Designing an antibody Fv against Salmonella typhi TusC

The target, TusC: MKRIAFVFSTAPHGSASGREGLDALLATSALTEALGVFFISDGVFQLLPGQKPDAVLARDYIATFKLFDLYDIDQCWICAASLRERGLENVNFVVNATPLEPVALRRELGNYDVILRF

The starting Fv: VH: EVQLVQSGAEVKKPGESLKISCKGSGYTDTDYRIGWVRQMPGKGLEWMGIISLGISNIRYSPSFQGQVTISADKSITTAYLQWSSLKASDTAMYYCARVDSYSTSGAFGLWGQGTLVTVSS VL: DIVMTQTPLSSPVTLGQPASISCRSSQSLGGSAGRYRLSWLQQRPGQPPRLLIYEGSKRFSGVPDRFSGSGAGTDFTLKISRVEAEDVGVYYCMQLYQKPRTFGGGTKVEIK

Modelled complex:
């Protein structure tokens, strides 16, 4: 069984990439448990509560991420260094992601066969 | 006021079927996850599996896959644990618990009172 | 599967004295300080488990402040600063890092 990593590396506004990644993740999670979610670099902004939806997109972005619990998506990692660089170490996120240092994050990512970037 | 109420104790013989229930009350949202935990007499806790009531998404511990069936009826906020053919080794206390992902990071913050299942000939 | 090892198996304690329970996991339950995927449960005699501590160190709502959790990586500790009669029971650690979820074997706290 292929293990699939969903890596979010871009901010939520000004691009549909994060929404496309989320939609793919939720569709995939209905078919397999063999998936992991990674938030790195500007992708850490995808998890902030109270984000104003992009003018191109009309959906409530925060409500969409709450579906992680419903779909039992709990292999969620976030780069601790990316959080420190952006002053977000103490911010509550809409998704329960485990912070990992870059070395540990790379090691965890190495457990996956397919890497999809968003 | 928010609680999980489990069905009553059961005394069964080997080979019989059984379905026990875990009903949520005091909340109307059916998008919670309910986990099942076994405690054999005088023993510790074992995670059996979990169900998402809203979409009936089910995950089993490998030790219990094919041994039990987890199901739900979201219209009455109820999760079920079911055996098609009980064994004496199924004698245990069975707990349901609700996952609270946003306030407790996926911990089991709400527990039912337990259902004692006794299987003896 | 992540193996959770608790020590001691039994902890007899004089009323008003501290108790300390250790839990060790076979692999790390997080990669940085805070937000570890480890919870502590209390099971009083004849009762269901109840949540005490989540994320390794955060006290659940309604839990007295004499309960505290600490630790990182693979090593976690539950402390009761002053044991009361109502604290008698079995304490379990539980990892939430991966499925299947696994529990420690339990530590019985009793009054001597």
């Amino acid at each position: 069984m292929k293990r699939i990593a969903f890596v979010f590396s871009t901010a939520p506004h000004g691009s549909a990439s994060g929404r496309e990644g989320l939609d793919a993740l939720l569709a995939t999670s209905a078919l397999t448990e063999a998936l992991g979610v990674f938030f790195i670099s500007d992708g850490v902004f995808q998890l902030l509560p109270g984000q104003k939806p992009d003018a191109v997109l009309a959906r409530d972005y925060i409500a969409t991420f709450k579906l992680f619990d419903l779909y039992d998506i709990d292999q969620c990692w976030i780069c601790a260094a990316s959080l420190r660089e952006r002053g977000l170490e103490n911010v509550n996120f809409v998704v329960n992601a485990t912070p990992l240092e870059p070395v540990a994050l790379r090691r965890e990512l190495g457990n996956y066969d397919v890497i999809l970037r968003f | 006021e928010v609680q999980l109420v489990q069905s009553g104790a059961e005394v069964k013989k080997p080979g019989e079927s059984l379905k026990i229930s875990c009903k949520g009350s005091g909340y109307t949202d059916t998008d919670y996850r309910i986990g099942w935990v076994r405690q054999m007499p005088g023993k510790g806790l074992e995670w059996m599996g979990i169900i998402s009531l809203g979409i009936s998404n089910i995950r089993y511990s490998p030790s219990f896959q094919g041994q039990v069936t987890i199901s739900a009826d979201k219209s009455i906020t109820t999760a079920y644990l079911q055996w098609s053919s009980l064994k004496a080794s199924d004698t245990a206390m069975y707990y349901c618990a609700r996952v609270d992902s946003y306030s407790t990071s996926g911990a089991f913050g709400l527990w039912g009172q337990g259902t004692l299942v006794t299987v003896s000939s | 599967d992540i193996v959770m090892t608790q020590t001691p198996l039994s902890s007899p304690v004089t009323l008003g004295q501290p108790a300390s329970i250790s839990c060790r996991s076979s692999q790390s339950l997080g990669g940085s300080a805070g937000r570890y995927r480890l919870s502590w449960l209390q099971q009083r005699p004849g009762q269901p488990p109840r949540l005490l501590i989540y994320e390794g160190s955060k006290r659940f709502s309604g839990v007295p402040d004499r309960f505290s959790g600490s630790g990182a990586g693979t090593d976690f500790t539950l402390k009761i600063s002053r044991v009361e009669a109502e604290d008698v029971g079995v304490y379990y650690c539980m990892q939430l890092y991966q499925k299947p979820r696994t529990f420690g074997g339990g530590t019985k706290v009793e009054i001597k």

The site on TusC combines acidic residues (E33, D69, D72, D74), hydrophobic side chains (L70, Y71, W77) and a stretch running from V94 to P99. Numbering is sequential along each chain, and residues given without a chain name belong to the target. Nothing here comes from an assay: all structures and effects on binding are a model's predictions.

1. Can you predict which way heavy-chain G106N/light-chain L96T shifts affinity? Upward; affinity likely rises. Heavy-chain position 106 trades a glancing contact with target N96 for one with D69, and light-chain position 96 has no lasting contact before or after. Light-chain S32 and R35 gain hydrogen bonds to target N96, suggesting an indirect effect that neither substitution can claim alone. This mutant becomes the working design.

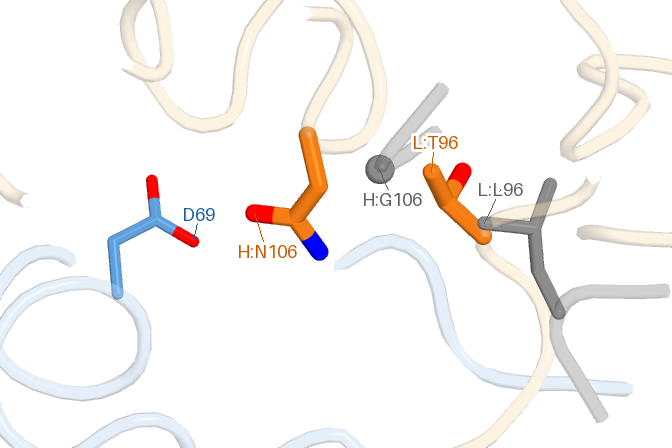
Heavy-chain G106N/light-chain L96T with target D69, showing old side chains in gray, new ones in orange and the target in blue. Dashes in these pictures mark polar contacts in a single prediction; the text goes by what most predictions agree on, which may be fewer bonds.

2. Which direction does affinity move with heavy-chain S103Q/light-chain S32E? Nowhere much, by prediction. Heavy-chain position 103 stays out of contact, while the glutamate loses light-chain S32's hydrogen bonds to target N96 and A97. The pose shifts and heavy-chain Y102 engages target F65, perhaps compensating. The working design stands.

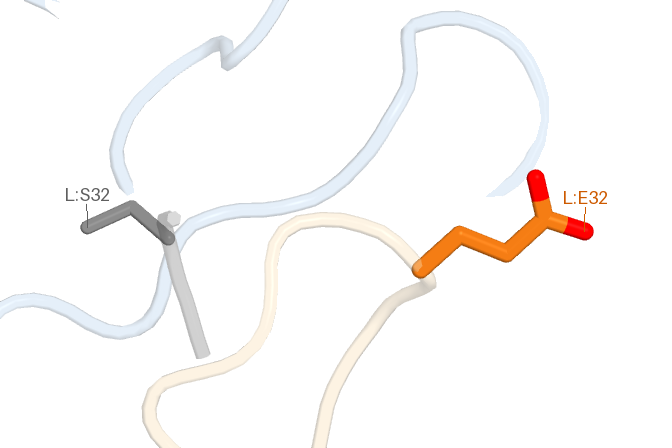
Light-chain S32E, with the old binder overlaid on the new pose and no target residue close enough to draw.

3. Is there any binding benefit from heavy-chain F108L/light-chain G34F? None; the pair is a predicted liability and is dropped. The new phenylalanine rests against target P99, where glycine had no steady contact, and heavy-chain position 108 remains unengaged. However, the Fv shifts and light-chain S32 loses backbone hydrogen bonds to target N96 and A97, which may outweigh the added packing.

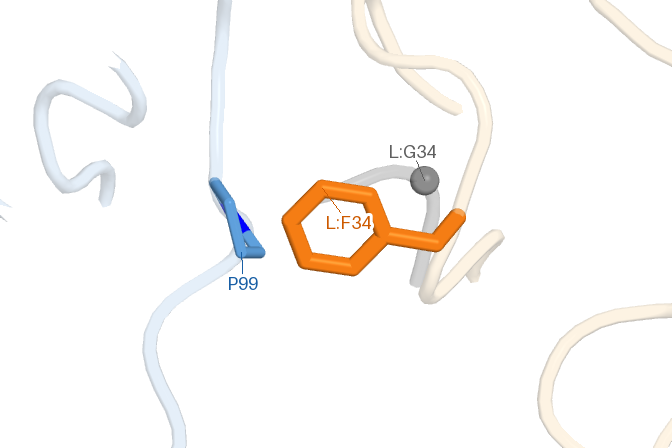
Light-chain G34F beside target P99, with the old binder overlaid on the new pose.

4. What shift would you predict from heavy-chain S52V/light-chain G30N? Downward; affinity likely drops, so neither is kept. The serine lay against target L70 and hydrogen-bonded to its backbone, while the glycine only grazed T98. Valine lacks serine's hydroxyl, a plausible cost, but the mutant cannot be placed reliably and either substitution could be responsible.

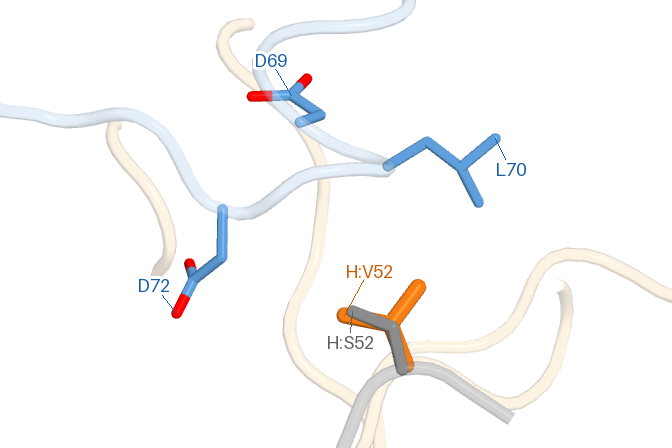
Heavy-chain S52V with target D69, L70 and D72.

5. Where does affinity go with light-chain S32E alone? It is predicted to stay about level. The hydrogen bonds to target N96 and A97 disappear again, but in the shifted pose heavy-chain S52 and S101 gain bonds to target D69. The serine's contacts therefore seem replaceable, though the working design keeps it.

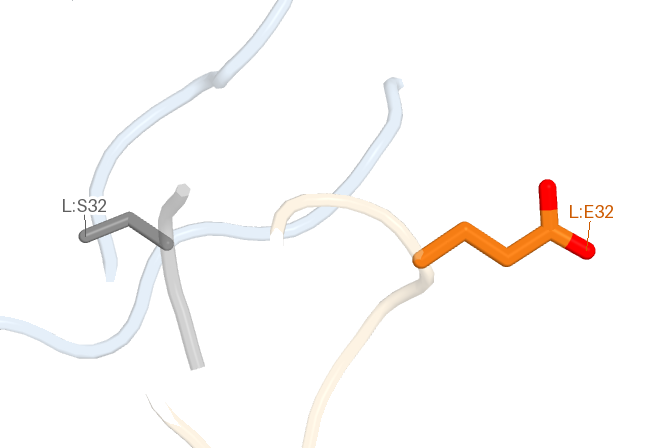
Light-chain S32E, with the old binder superimposed on the new pose and no target residue within drawing range.

6. Does binding benefit from light-chain R101E? No; it is a large predicted liability. The arginine in CDR-L3 formed salt bridges with target D72 and D74, and the mutant has no dependable pose. Glutamate presumably turns attraction into repulsion at this acidic patch, so arginine stays.

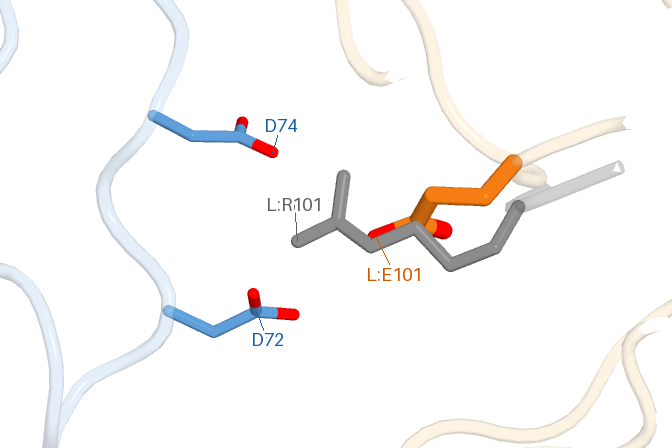
Light-chain R101E with target D72 and D74.

7. Can you predict how light-chain G31S/Q98S shifts affinity? In neither direction; it is likely about unchanged. Light-chain position 31 goes from faint contacts to packing against target L100 and hydrogen-bonding to the P99 and E101 backbone, while light-chain position 98 stays peripheral. The pose moves and heavy-chain R33 loses contacts with target D69, possibly cancelling the gain. Neither substitution is retained.

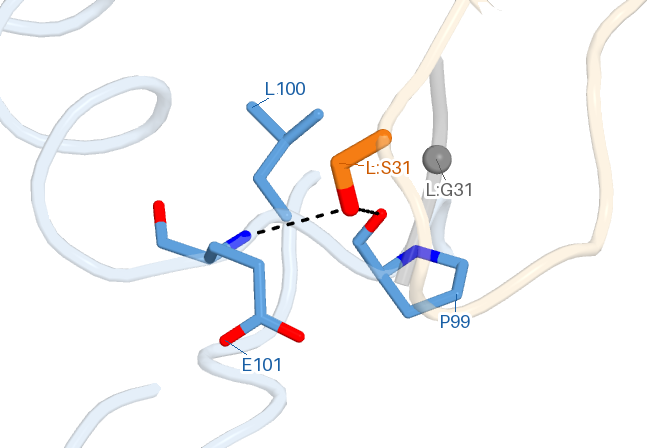
Light-chain G31S with target P99, L100 and E101, the old binder overlaid on the new pose.

8. Which way does affinity move with light-chain S32E/K99R? Downward, the model predicts, and the pair is set aside. Glutamate again loses the bonds to target N96 and A97. Arginine keeps lysine's salt bridges to D72 and D74 and reaches E33, but no longer packs against D72. Since light-chain S32E alone is neutral, suspicion falls on the arginine.

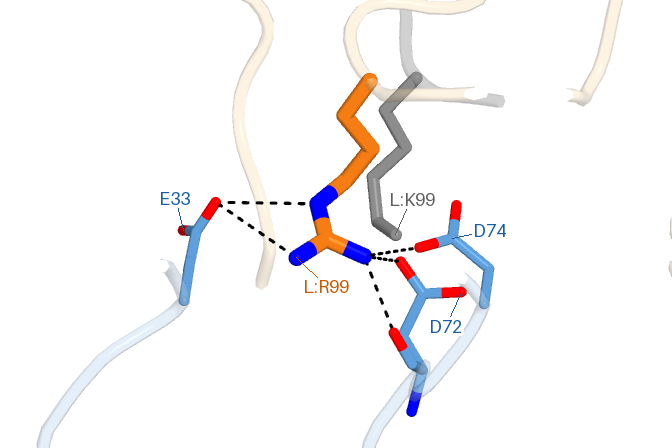
Light-chain K99R with target E33, D72 and D74.

9. Is anything gained from light-chain K99R by itself? No; predicted binding weakens. Lysine packed against target D72, bonded to its backbone and paired with the charges of D72 and D74, whereas this mutant's placement is uncertain. The charge is conserved, so lysine's slimmer tip may fit better than arginine's broad guanidinium group. Lysine remains.

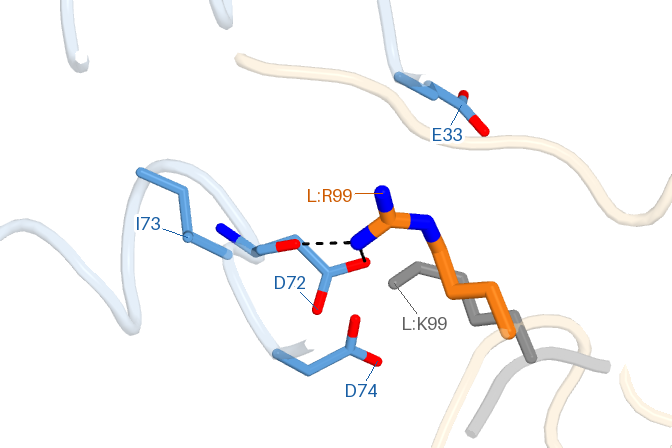
Light-chain K99R with target E33, D72, I73 and D74.

10. Which shift would you expect from heavy-chain F108L/light-chain L29H? Upward; affinity likely rises. Neither position touches the target steadily, before or after. Elsewhere, heavy-chain I50 gains packing against target D72 while heavy-chain R59 loses its salt bridge to target E33, among other exchanges that do not clearly explain the result. Both substitutions enter the working design.

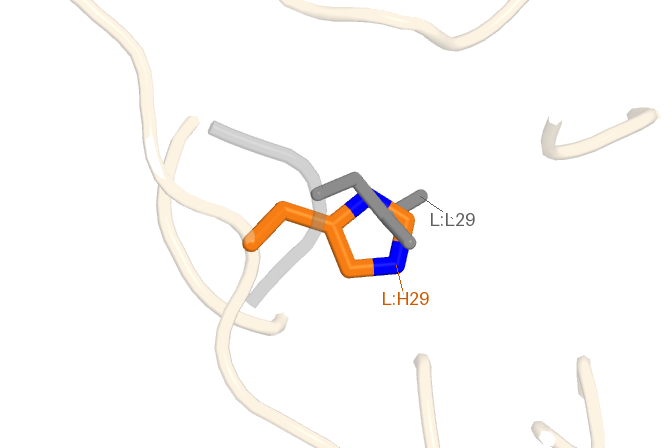
Light-chain L29H, with the old binder overlaid on the new pose and no target residue near enough to show.

11. In which direction does heavy-chain D31L move affinity? Neither; computed affinity stays roughly put. Aspartate and leucine both lie against target L70, so a more hydrophobic partner seems to offer little here. The working design is unchanged.

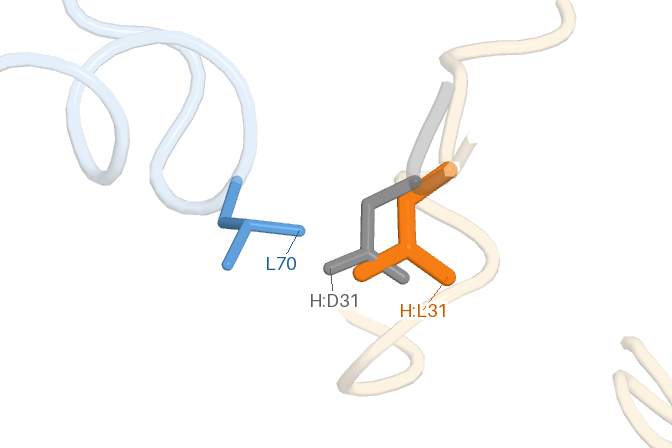
Heavy-chain D31L beside target L70.

12. Is there a binding benefit from light-chain G30Y? Yes, a predicted benefit. Glycine only brushed target L100, whereas tyrosine packs against L100, R107 and E108. Its ring probably covers the leucine and the nonpolar stems of the charged residues, surface that glycine cannot reach. The tyrosine joins the working design.

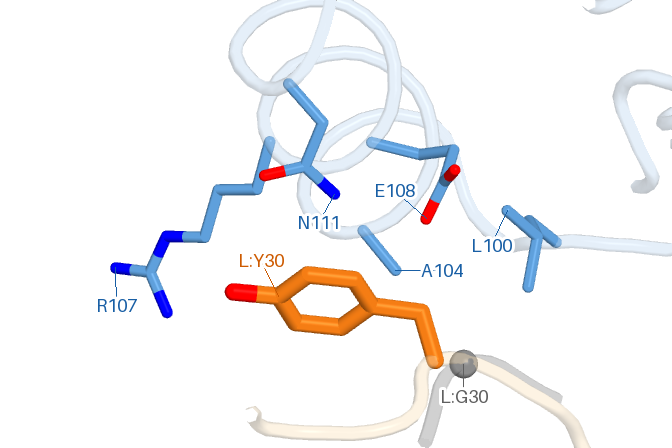
Light-chain G30Y with target L100, A104, R107, E108 and N111.

13. Can you predict the effect of light-chain Y30G/K99R? Affinity likely drops. Returning to glycine gives up the packing against target L100, R107 and E108. Arginine keeps the salt bridges but loses lysine's packing against E33 and Q75. Earlier single substitutions suggest that both changes cost something, and neither is adopted.

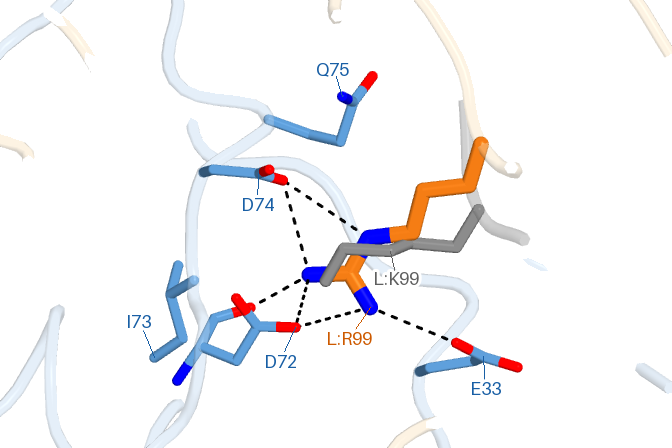
Light-chain K99R with target E33, D72, I73, D74 and Q75.

14. Where does affinity move when light-chain S32E/K99R is made in the current working design? Steeply downward, by prediction, so the mutant is discarded. Serine skimmed target P99, while glutamate lies against W77. Arginine loses lysine's packing against Q75, and heavy-chain R33 loses its salt bridge to target D69. Disturbance around the acidic patch may contribute, though the contacts hardly explain so large a fall.

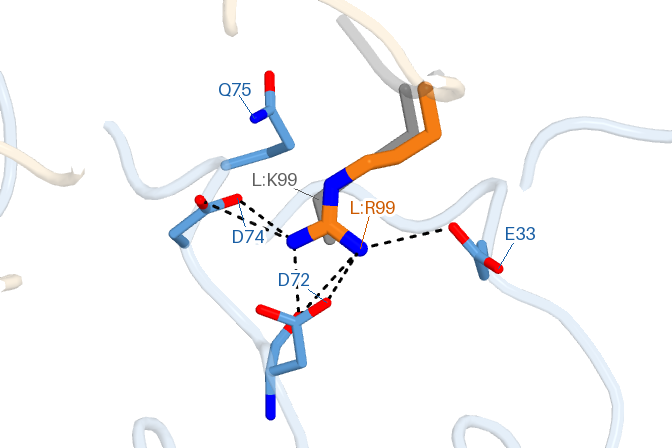
Light-chain K99R with target E33, D72, D74 and Q75.

15. Does heavy-chain D31Y/R59N bring any binding benefit? None; it is a severe predicted liability and is not kept. The aspartate only grazed target L70, but the arginine bonded to the S29 and Y71 backbone and lay against E33. No trustworthy pose emerges. Asparagine may lack the necessary reach and charge, although crowding by the tyrosine cannot be excluded.

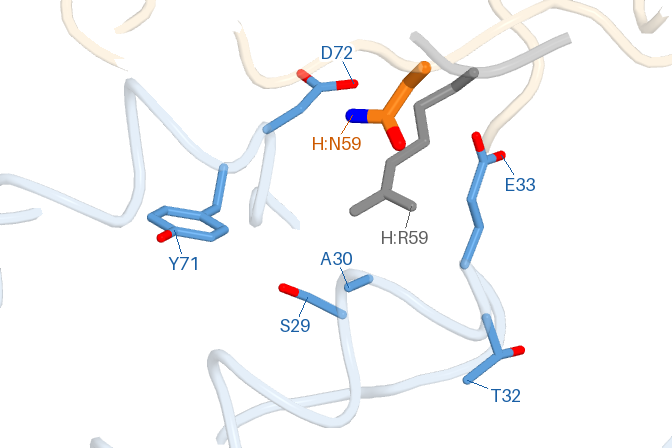
Heavy-chain R59N with target S29, A30, T32, E33, Y71 and D72.

16. Which way would you predict light-chain R37Y/K99Y shifts affinity? Downward; it likely drops sharply. The arginine hydrogen-bonded to target T98 and the D74 and C76 backbone, while the lysine paired with D72 and D74. The mutant has no reliable pose, plausibly because bulky neutral rings replace flexible positive side chains facing an acidic surface. The working design keeps both original residues.

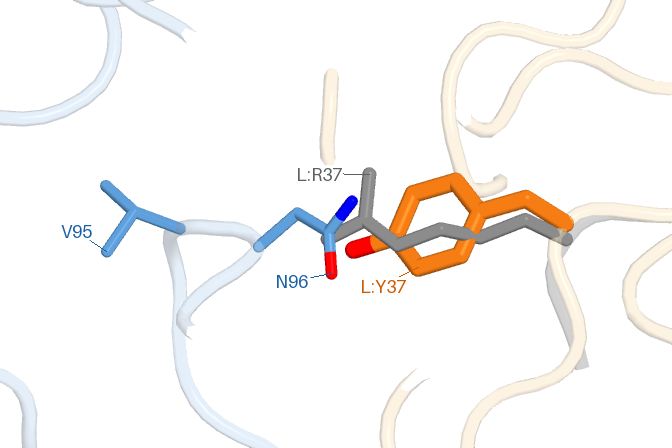
Light-chain R37Y with target V95 and N96, the old binder overlaid on the new pose.

17. Which direction does affinity take with light-chain S32E alone in this working design? Again it is predicted to hold about steady. Where serine skimmed target P99, glutamate packs against it and bonds to the E101 backbone, but also approaches E101's negative charge. These effects may cancel, and serine stays.

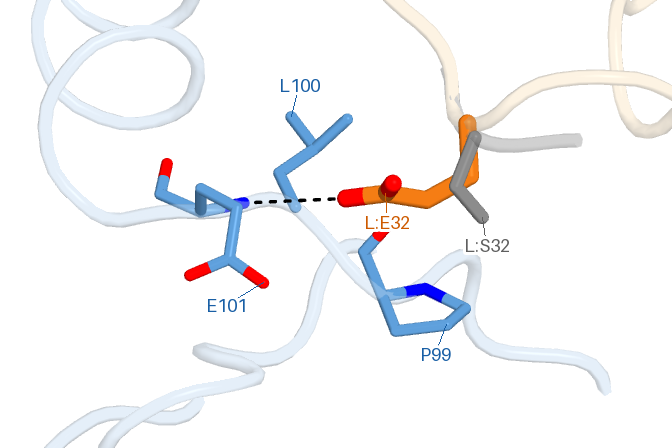
Light-chain S32E with target P99, L100 and E101.

18. Is any binding gained from heavy-chain Y102S/light-chain K99M? None; the predicted loss is large, and the pair is rejected. The tyrosine lay against target F65 and V94 to N96, hydrogen-bonding to the backbone from F93 to N96. Serine lacks its ring, and methionine cannot form lysine's salt bridges. Both losses probably matter, but their shares are unknown and the mutant's pose is unresolved.

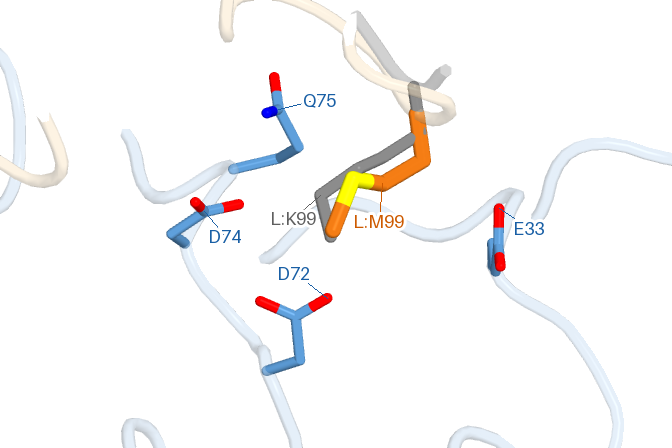
Light-chain K99M with target E33, D72, D74 and Q75.

The best design overall is mutant 12, carrying heavy-chain G106N/F108L and light-chain L29H/G30Y/L96T. It is predicted to bind far better than the start, with moderate confidence in the modelled interface.

Its sequence: VH: EVQLVQSGAEVKKPGESLKISCKGSGYTDTDYRIGWVRQMPGKGLEWMGIISLGISNIRYSPSFQGQVTISADKSITTAYLQWSSLKASDTAMYYCARVDSYSTSNALGLWGQGTLVTVSS VL: DIVMTQTPLSSPVTLGQPASISCRSSQSHYGSAGRYRLSWLQQRPGQPPRLLIYEGSKRFSGVPDRFSGSGAGTDFTLKISRVEAEDVGVYYCMQTYQKPRTFGGGTKVEIK

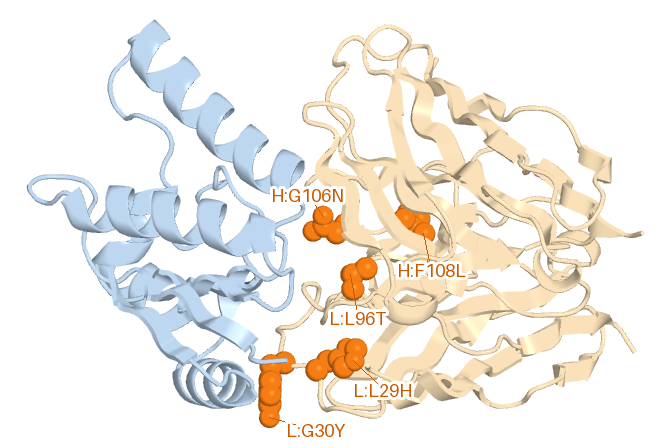
The final complex, with TusC pale blue, the Fv pale orange and side chains that differ from the start as orange spheres.

What does TusC want from a binder? The predictions favor positive side chains facing its acidic patch: heavy-chain R33 at target D69 and D72, and light-chain K99 and R101 at target D72 and D74. Around these, the long arginines at heavy-chain 59 and light-chain 37 reach the target's backbone. Aromatic rings supply packing, with heavy-chain Y102 along target V94 to N96, light-chain Y97 on target W77, and light-chain Y30 on target L100, R107 and E108, though only the last is tested alone. The other retained substitutions are favored as pairs and may act indirectly, while heavy-chain 31 tolerates leucine and light-chain 32 tolerates glutamate.

The predictions argue against reversing the charge at light-chain 101 or replacing light-chain K99, even with arginine. On the weaker evidence of paired substitutions, they also favor keeping the hydroxyl of heavy-chain S52 and avoiding a bulky ring at light-chain 34.